# Antibody recognition of an iron-sulfur cluster assembly accessory protein

An arginine on a short helix is the most distinctive residue of the site studied here, on an iron-sulfur cluster assembly accessory protein from Myxococcia. All structures and outcomes below are computed, and none has been measured experimentally.

Target sequence: MPSITITGRAAKVMREQLQRRGTPQAKIRFGIRGGGCTGYSYLFEFEDKEPRDSDFVVVKDGVTVIVDPKSMRVVDGTEIDFETGIRGHGFRFNNPNVQDSCGCGESITF

Starting antibody Fv: VH: EVQLVQSGAEVKKPGASVKVSCKASGYTFTDYFIYWVRQAPGQGLEWIGEIFPRAGDTNFNEKFKSRATLTVDTSTSTAYLELSSLRSEDTAVYYCARLTREAYWGQGTLVTVSS VL: DIQMTQSPSSLSASVGDRVTITCKASQNISFLLAWFQQKPGKAPKGLIRSASTLLSGVPSRFSGSGSGTDFTLTISSLQPEDFATYYCQQSFSDPLTFGQGTKVEIK

Here is the predicted structure of the unmutated complex.
């Protein structure tokens, strides 16, 4: 089954951000938004709507992440982690399908 | 074992429609896109479109969008391609495929369009 | 539409040869490139997904590399069963498109 993994520290930060936003029951949408010549960039946003029937739903430590089926083709197997320290601060998306560091292995914060 | 088994060959006249079936087995049908691809004699591969069976979400090659219909029956794990207003250039082998994680192809369905 | 251009269109090789086929995309497609093998009268068979990931049951003599616009399929030691047509395919953007094919023939 196509799916993603969420680390405990990523889930903790997501939960904290949902509480700060005042929407502890909201979901987080993860996926890919349009790329043009530079490739894909990640979609990682709060989602107040219920998952559609076609969405993949992944739950970790009380946090719900939803992924649309077209995005899942690209992000299948990705680990969502959270990093602090001198190398960066924010969410990291470790996609095992990426062989070279040619894409946007970017850190994202809310 | 994952299998995609397609309906048999068809002979059609120009202007008719054809409906090709693709029965899937050996995996959870609702978790994966079904792709439709065709190959005219002596030619390469051409994507027609795709369907996500869980809710019937579709994406089409614009070339076919006005004439192609993709549907599924989740109770029988079967996907369907219907192509209308057939022309002689629609003569091809039509394939269904599941291409996520692993690649599985149906055996192909020859559709011949002739007057 | 993203155009996929394979080189060469055909080649002749002997059993045991190292064969290299290239695929160029008309724009950046990241790692979203698959390779397929097709023999006459048969459905395509998957070889590689995501540019370099070998599919189950595919011999280790097959390998893929590249990202962005330039991709390569390599057969390290050609076998008799490898004489076929090879296609690349991008899944970055609709419409999904295939290369025109590379026919590998016995010398």
């Amino acid at each position: 089954m196509p799916s993603i993994t969420i680390t405990g520290r990523a889930a903790k930060v997501m939960r904290e951000q949902l509480q700060r936003r005042g929407t502890p029951q909201a979901k987080i949408r993860f996926g890919i938004r349009g790329g043009g010549c530079t490739g894909y960039s990640y979609l990682f946003e709060f989602e107040d709507k219920e998952p559609r029937d076609s969405d993949f739903v992944v739950v970790k430590d009380g946090v719900t992440v939803i992924v649309d089926p077209k995005s899942m083709r690209v992000v299948d197997g990705t680990e969502i982690d959270f990093e602090t320290g001198i190398r960066g601060h924010g969410f990291r998306f470790n996609n095992p399908n990426v062989q070279d560091s040619c894409g946007c292995g970017e850190s994202i914060t809310f | 074992e994952v299998q995609l088994v397609q309906s048999g060959a068809e002979v059609k006249k120009p202007g008719a429609s054809v409906k090709v079936s693709c029965k899937a087995s050996g995996y959870t049908f609702t978790d994966y896109f079904i792709y439709w691809v065709r190959q005219a004699p002596g030619q390469g591969l051409e994507w027609i479109g795709e369907i996500f069976p869980r809710a019937g979400d579709t994406n089409f090659n614009e070339k076919f969008k006005s004439r192609a219909t993709l549907t599924v029956d989740t109770s029988t794990s079967t996907a369907y391609l219907e192509l209308s207003s057939l022309r002689s250039e629609d003569t091809a082998v039509y394939y269904c495929a599941r291409l996520t994680r692993e690649a599985y192809w149906g055996q192909g369905t020859l559709v011949t369009v002739s007057s | 539409d993203i155009q996929m251009t394979q080189s060469p269109s055909s080649l002749s090789a002997s059993v045991g040869d190292r064969v290299t086929i290239t695929c160029k995309a008309s724009q950046n497609i990241s790692f979203l490139l698959a390779w397929f093998q097709q023999k006459p009268g048969k459905a395509p068979k998957g070889l590689i997904r995501s540019a370099s990931t070998l599919l189950s049951g595919v011999p280790s003599r097959f390998s893929g590399s590249g990202s962005g616009t330039d991709f390569t399929l390599t057969i390290s030691s050609l076998q008799p069963e490898d004489f076929a047509t090879y296609y690349c395919q991008q899944s970055f953007s609709d419409p999904l498109t295939f290369g025109q094919g590379t026919k590998v023939e016995i010398k």

The arginine is R73. Numbering runs sequentially along each chain, without a standard antibody scheme. Binder residues are labelled heavy-chain or light-chain, and unlabelled residues belong to the target. Each trial edits the template, the best design so far, and is compared with it.

## 1. Heavy-chain D31→N + light-chain L96→F

Heavy-chain D31 (CDR-H1) only grazes M1, P2 and F56, and light-chain L96 (CDR-L3) hardly reaches R73. The pair boosts predicted affinity and enters the template.

The asparagine rests against M1 and the phenylalanine against R73, although light-chain N28 loses close packing with C37. An aromatic face suits arginine's flat, charged end, but either edit could account for the gain.

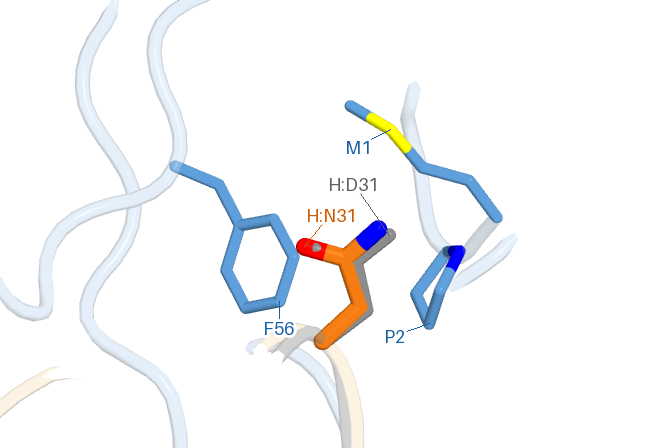
Heavy-chain D31→N near M1, P2 and F56, with the old side chain gray, the new one orange and target residues blue. Here and below, any dashes link polar atoms that lie close in one sampled model; the discussion ignores those that don't recur across predictions.

## 2. Heavy-chain Y35→D + light-chain T53→I

Heavy-chain Y35 (CDR-H1) now makes only marginal contact with R73, and light-chain T53 (CDR-L2) has no lasting contact. With these edits, predicted binding comes out stronger, and both are kept.

The aspartate forms a salt bridge with R73, the isoleucine meets N97, and heavy-chain E50 gains a salt bridge with K70. Better charge pairing with the basic helix plausibly helps, though neither edit is tested alone.

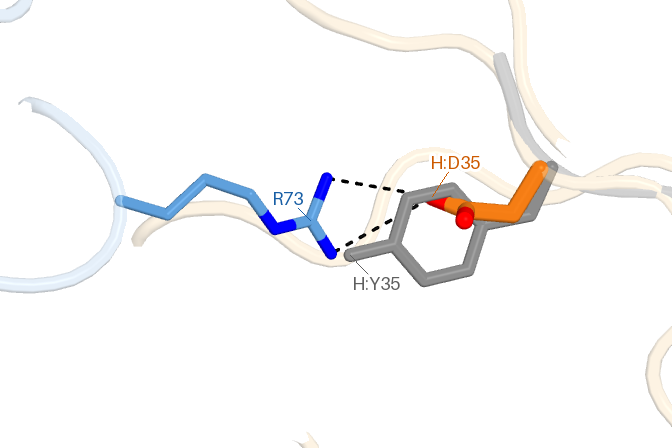
Heavy-chain Y35→D beside R73.

## 3. Heavy-chain F33→Q + D57→W

Heavy-chain F33 (CDR-H1) lies against P69, K70 and R73, while heavy-chain D57 (CDR-H2) hydrogen-bonds to S54. Introducing these edits sharply lowers predicted affinity, so the template stands.

The variant cannot be placed reliably on the target. Losing the ring against the helix or crowding S54 with tryptophan could be responsible.

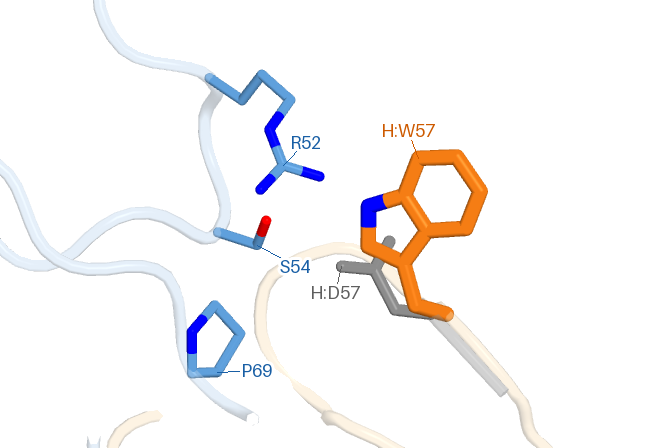
Heavy-chain D57→W near R52, S54 and P69, with the variant laid onto the template's pose.

## 4. Light-chain F31→N

Light-chain F31 (CDR-L1) rests on N97 and V98. Given this edit, predicted binding drops steeply, and the phenylalanine stays.

The asparagine hydrogen-bonds to the N97 backbone, but the packing disappears, as does the salt bridge from heavy-chain E50 to K70. A small polar group seems a poor substitute for nonpolar surface here.

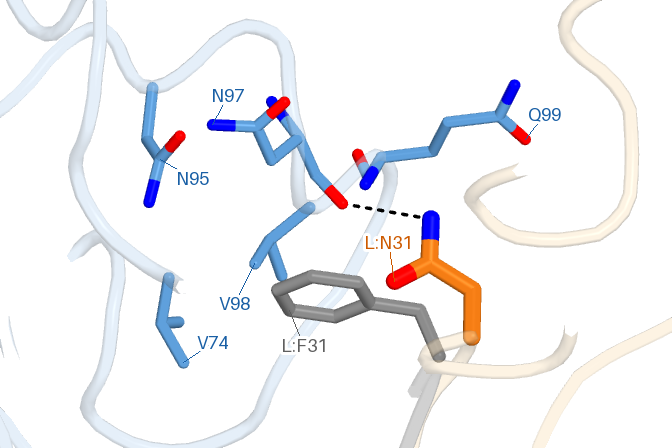
Light-chain F31→N with V74, N95, N97, V98 and Q99.

## 5. Heavy-chain T58→A

Heavy-chain T58 (CDR-H2) has no persistent contact with the target. Predicted binding stays put, and the edit is not retained. The alanine makes no steady contact either, which probably explains the indifference.

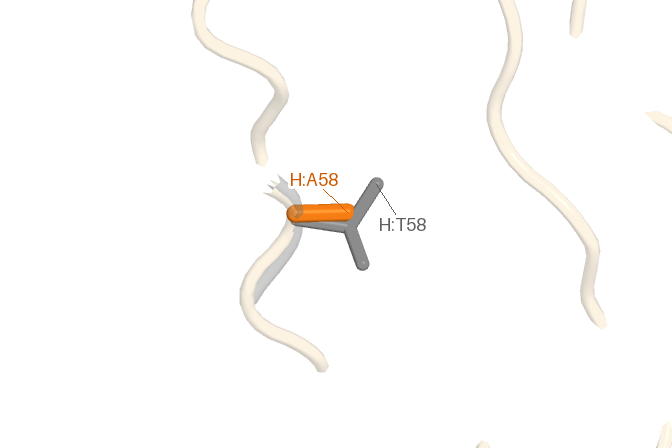
Heavy-chain T58→A, with no target residue close enough to draw.

## 6. Heavy-chain F33→G + R54→N

Heavy-chain F33 covers the helix, while heavy-chain R54 (CDR-H2) lies along D53 and S54 and hydrogen-bonds to the backbone of S54 and D55. The pair severely compromises predicted affinity and is discarded.

No dependable pose emerges. Glycine removes the ring and asparagine shortens the reach toward the acidic loop, so both may contribute.

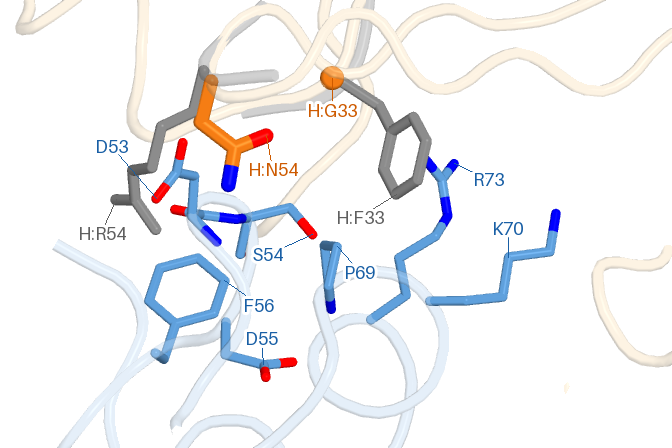
Heavy-chain R54→N + F33→G, laid onto the template's pose, with D53, S54, D55, F56, P69, K70 and R73.

## 7. Heavy-chain D57→E

Heavy-chain D57 hydrogen-bonds to S54. With glutamate, predicted binding comes out about equal, and the template is unchanged.

The longer acid keeps that bond, leans against S54 and forms a salt bridge with R52, while heavy-chain R54 gains a bond to the D53 backbone. These additions leave the lack of improvement unexplained.

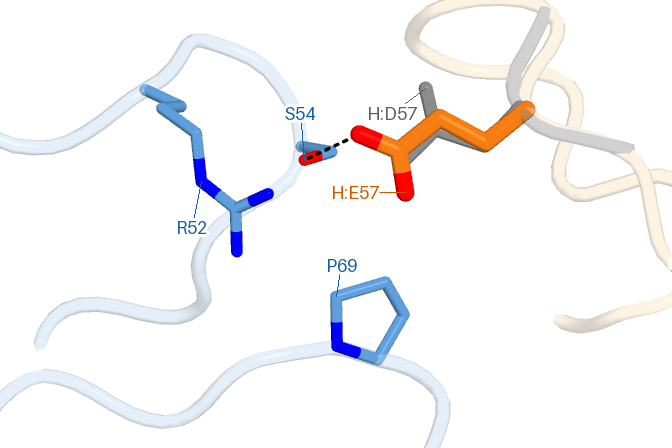
Heavy-chain D57→E near R52, S54 and P69.

## 8. Heavy-chain T100→H

Heavy-chain T100 (CDR-H3) just brushes P2, R73 and D76. Introducing histidine raises predicted affinity, and this design becomes the template.

The ring fits against P2, M72, R73 and D76 and hydrogen-bonds to D76. Elsewhere, heavy-chain A55 gains contact with D53. Histidine appears to fill space that threonine leaves open while supplying a polar partner for the aspartate.

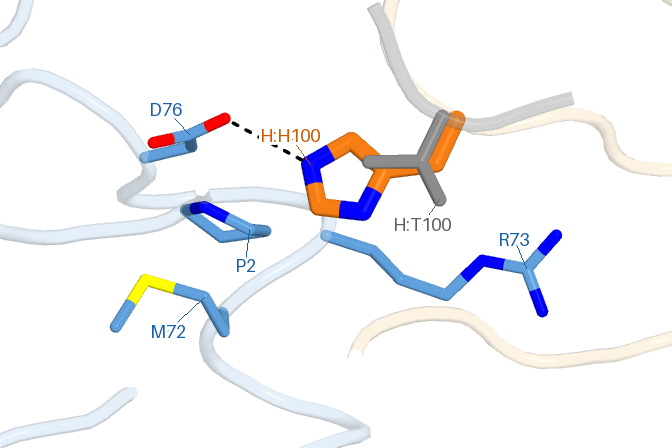
Heavy-chain T100→H among P2, M72, R73 and D76.

## 9. Heavy-chain Y32→R + F52→L

Heavy-chain Y32 (CDR-H1) sits against P2, and heavy-chain F52 (CDR-H2) against S54, F56 and P69. Given both edits, modelled binding falls far below that of the template, which is retained.

The complex has no trustworthy pose. Aromatic rings pair well with proline, and each edit removes such a pairing, but their effects cannot be separated.

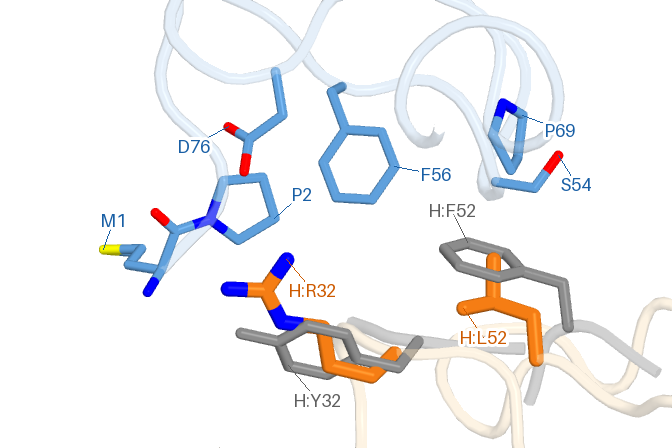
Heavy-chain F52→L + Y32→R with M1, P2, S54, F56, P69 and D76.

## 10. Light-chain F31→Y + A51→S

In this template, light-chain F31 contacts Y40, N97, V98 and Q99, while light-chain A51 (CDR-L2) skims Q99. Predicted binding holds level, and neither edit is adopted.

The tyrosine keeps most of the packing and hydrogen-bonds to Y40. The serine makes no stable contact, and light-chain N28 loses its bond to the C37 backbone. Keeping the ring probably preserves the fit.

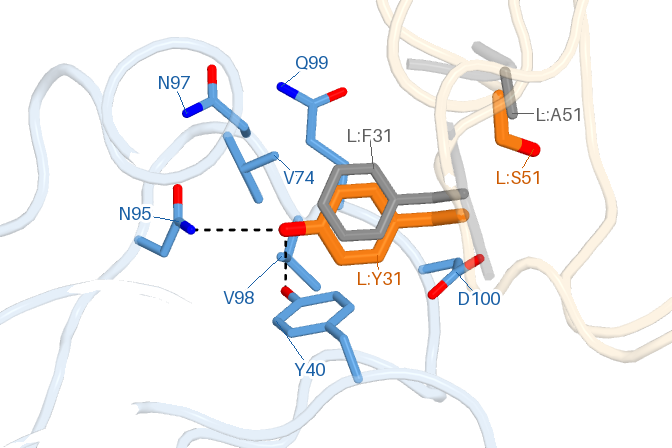
Light-chain F31→Y + A51→S with Y40, V74, N95, N97, V98, Q99 and D100.

## 11. Heavy-chain F33→Q + light-chain S50→K

Heavy-chain F33 spans P69, K70 and R73, whereas light-chain S50 (CDR-L2) touches N97 and Q99 only lightly. The pair greatly compromises predicted affinity and is dropped.

Again the pose is unresolved. Every variant lacking heavy-chain F33 behaves this way, which implicates the ring, although each carries a second edit.

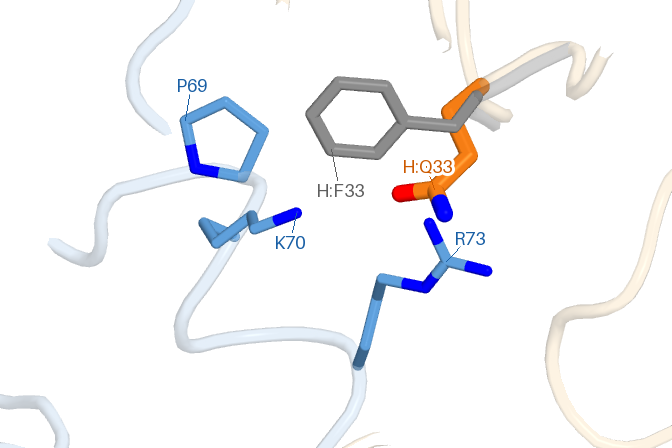
Heavy-chain F33→Q, laid onto the template's pose, beside P69, K70 and R73.

## 12. Heavy-chain Y32→W + H100→I

Heavy-chain Y32 contacts P2, and heavy-chain H100 lies among P2, M72, R73 and D76. With these edits, predicted binding comes out much weaker, leaving the template in place.

The tryptophan reaches M1 as well as P2, and light-chain contacts around Y40 rearrange. The isoleucine retains only R73 and cannot hydrogen-bond to D76. That loss is the likelier cause, given trial 8, though the tryptophan may share responsibility.

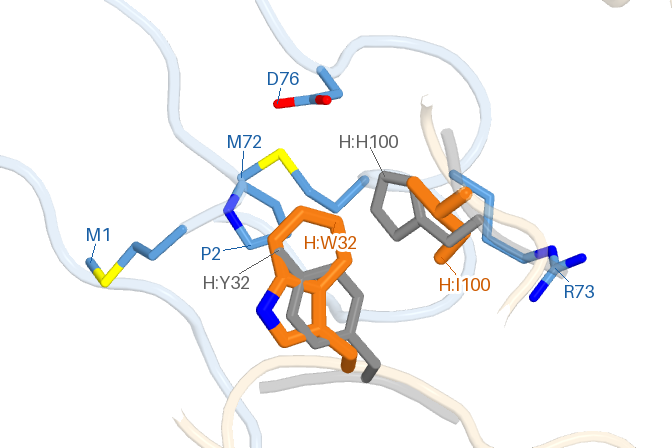
Heavy-chain H100→I + Y32→W with M1, P2, M72, R73 and D76.

## 13. Heavy-chain N31→G + F52→Y

Heavy-chain N31 now rests on F56, and heavy-chain F52 on S54, F56 and P69. Introducing the pair lowers predicted affinity, so neither edit is kept.

The tyrosine keeps the same partners, but the glycine scarcely reaches the target. Heavy-chain T28 and Y32 gain contacts with M1. Lost packing against F56 or a poorly accommodated hydroxyl could explain the decline.

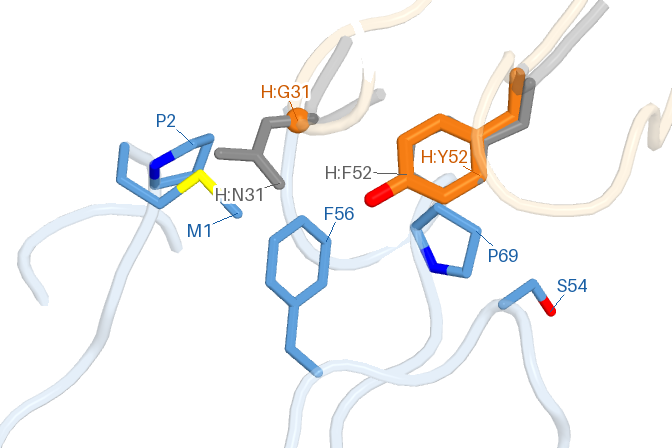
Heavy-chain F52→Y + N31→G with M1, P2, S54, F56 and P69.

## 14. Light-chain F31→P

Light-chain F31 lies between Y40 and the loop from N97 to Q99. Given proline, predicted binding stays level, and the template is unchanged.

The proline touches only Y40, while light-chain S50 and I53 engage N97. Elsewhere, hydrogen bonds to the M1 and T38 backbones lapse. Aromaticity thus seems dispensable here: a nonpolar ring may suffice when neighbours compensate.

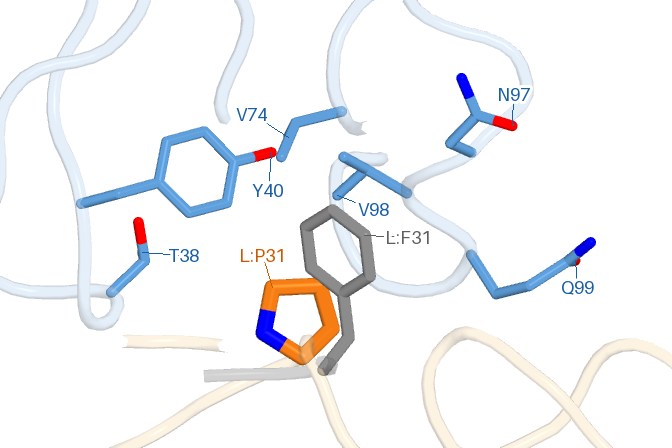
Light-chain F31→P with T38, Y40, V74, N97, V98 and Q99.

## 15. Heavy-chain F52→W + R101→G

Heavy-chain F52 contacts S54, F56 and P69, while heavy-chain R101 (CDR-H3) bonds to the M1 backbone and forms a salt bridge with D76. Predicted binding goes down, and the pair is set aside.

The tryptophan keeps the packing and adds a bond to the S54 backbone, but heavy-chain R54 and A55 lose contacts with that loop. The glycine holds no target residue. Either the missing salt bridge or crowding by the larger ring may be the cost.

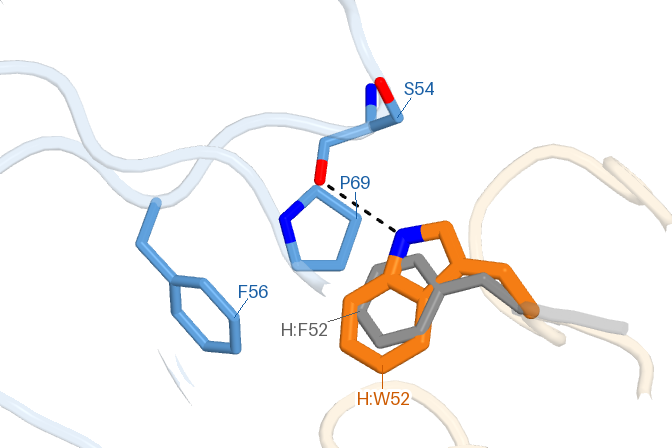
Heavy-chain F52→W near S54, F56 and P69.

## 16. Heavy-chain R54→S + light-chain S50→V

Heavy-chain R54 lies along D53 and bonds to the backbone of S54 and D55, while light-chain S50 grazes N97 and Q99. The pair compromises predicted affinity and is not retained.

The serine hardly reaches the loop, the valine remains peripheral, and light-chain S30 loses its bond to the T38 backbone. Loss of the arginine's hydrogen bonds is the most direct explanation, though it is not isolated.

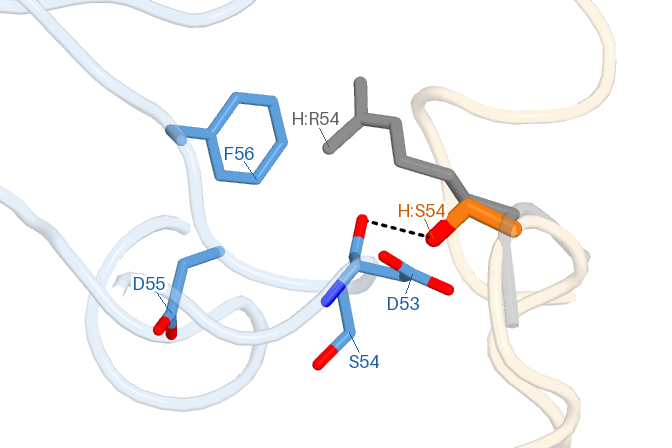
Heavy-chain R54→S with D53, S54, D55 and F56.

## The resulting design

The best design is the template from trial 8, carrying heavy-chain D31→N + Y35→D + T100→H and light-chain T53→I + L96→F. Its interface is confidently modelled, and its predicted binding is far stronger than at the start.

Final sequence: VH: EVQLVQSGAEVKKPGASVKVSCKASGYTFTNYFIDWVRQAPGQGLEWIGEIFPRAGDTNFNEKFKSRATLTVDTSTSTAYLELSSLRSEDTAVYYCARLHREAYWGQGTLVTVSS VL: DIQMTQSPSSLSASVGDRVTITCKASQNISFLLAWFQQKPGKAPKGLIRSASILLSGVPSRFSGSGSGTDFTLTISSLQPEDFATYYCQQSFSDPFTFGQGTKVEIK

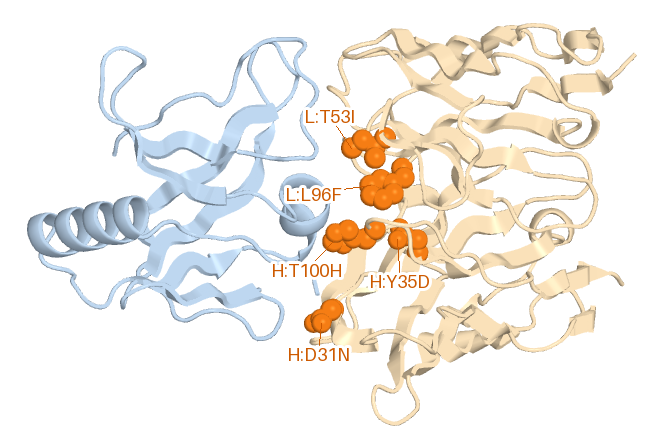
The final complex, with the target pale blue, the binder pale orange and side chains that differ from the start as orange spheres.

## What the target asks of a binder

At the basic helix, the predictions favor acids and aromatic rings together. Heavy-chain D35 and E50 and light-chain D94 pair with R73, K70 or both, while heavy-chain F33 and light-chain F96 provide flat surfaces against R73. Beside D76, they favor histidine at heavy-chain 100, the only gain traced to a single edit, with heavy-chain R101 supplying a salt bridge.

Around the helix, the favored design keeps heavy-chain Y32 against P2, heavy-chain F52 against F56 and P69, and the long heavy-chain R54 reaching the backbone of the acidic loop. Light-chain 31 accepts phenylalanine, tyrosine or proline, heavy-chain 57 accepts either acid, and heavy-chain 58 tolerates alanine.

The predictions argue against asparagine at light-chain 31. Less certainly, because the evidence comes from paired edits, they argue against removing the rings at heavy-chain 32, 33, 52 and 100, enlarging those at 32 and 52, or shortening the arginines at 54 and 101.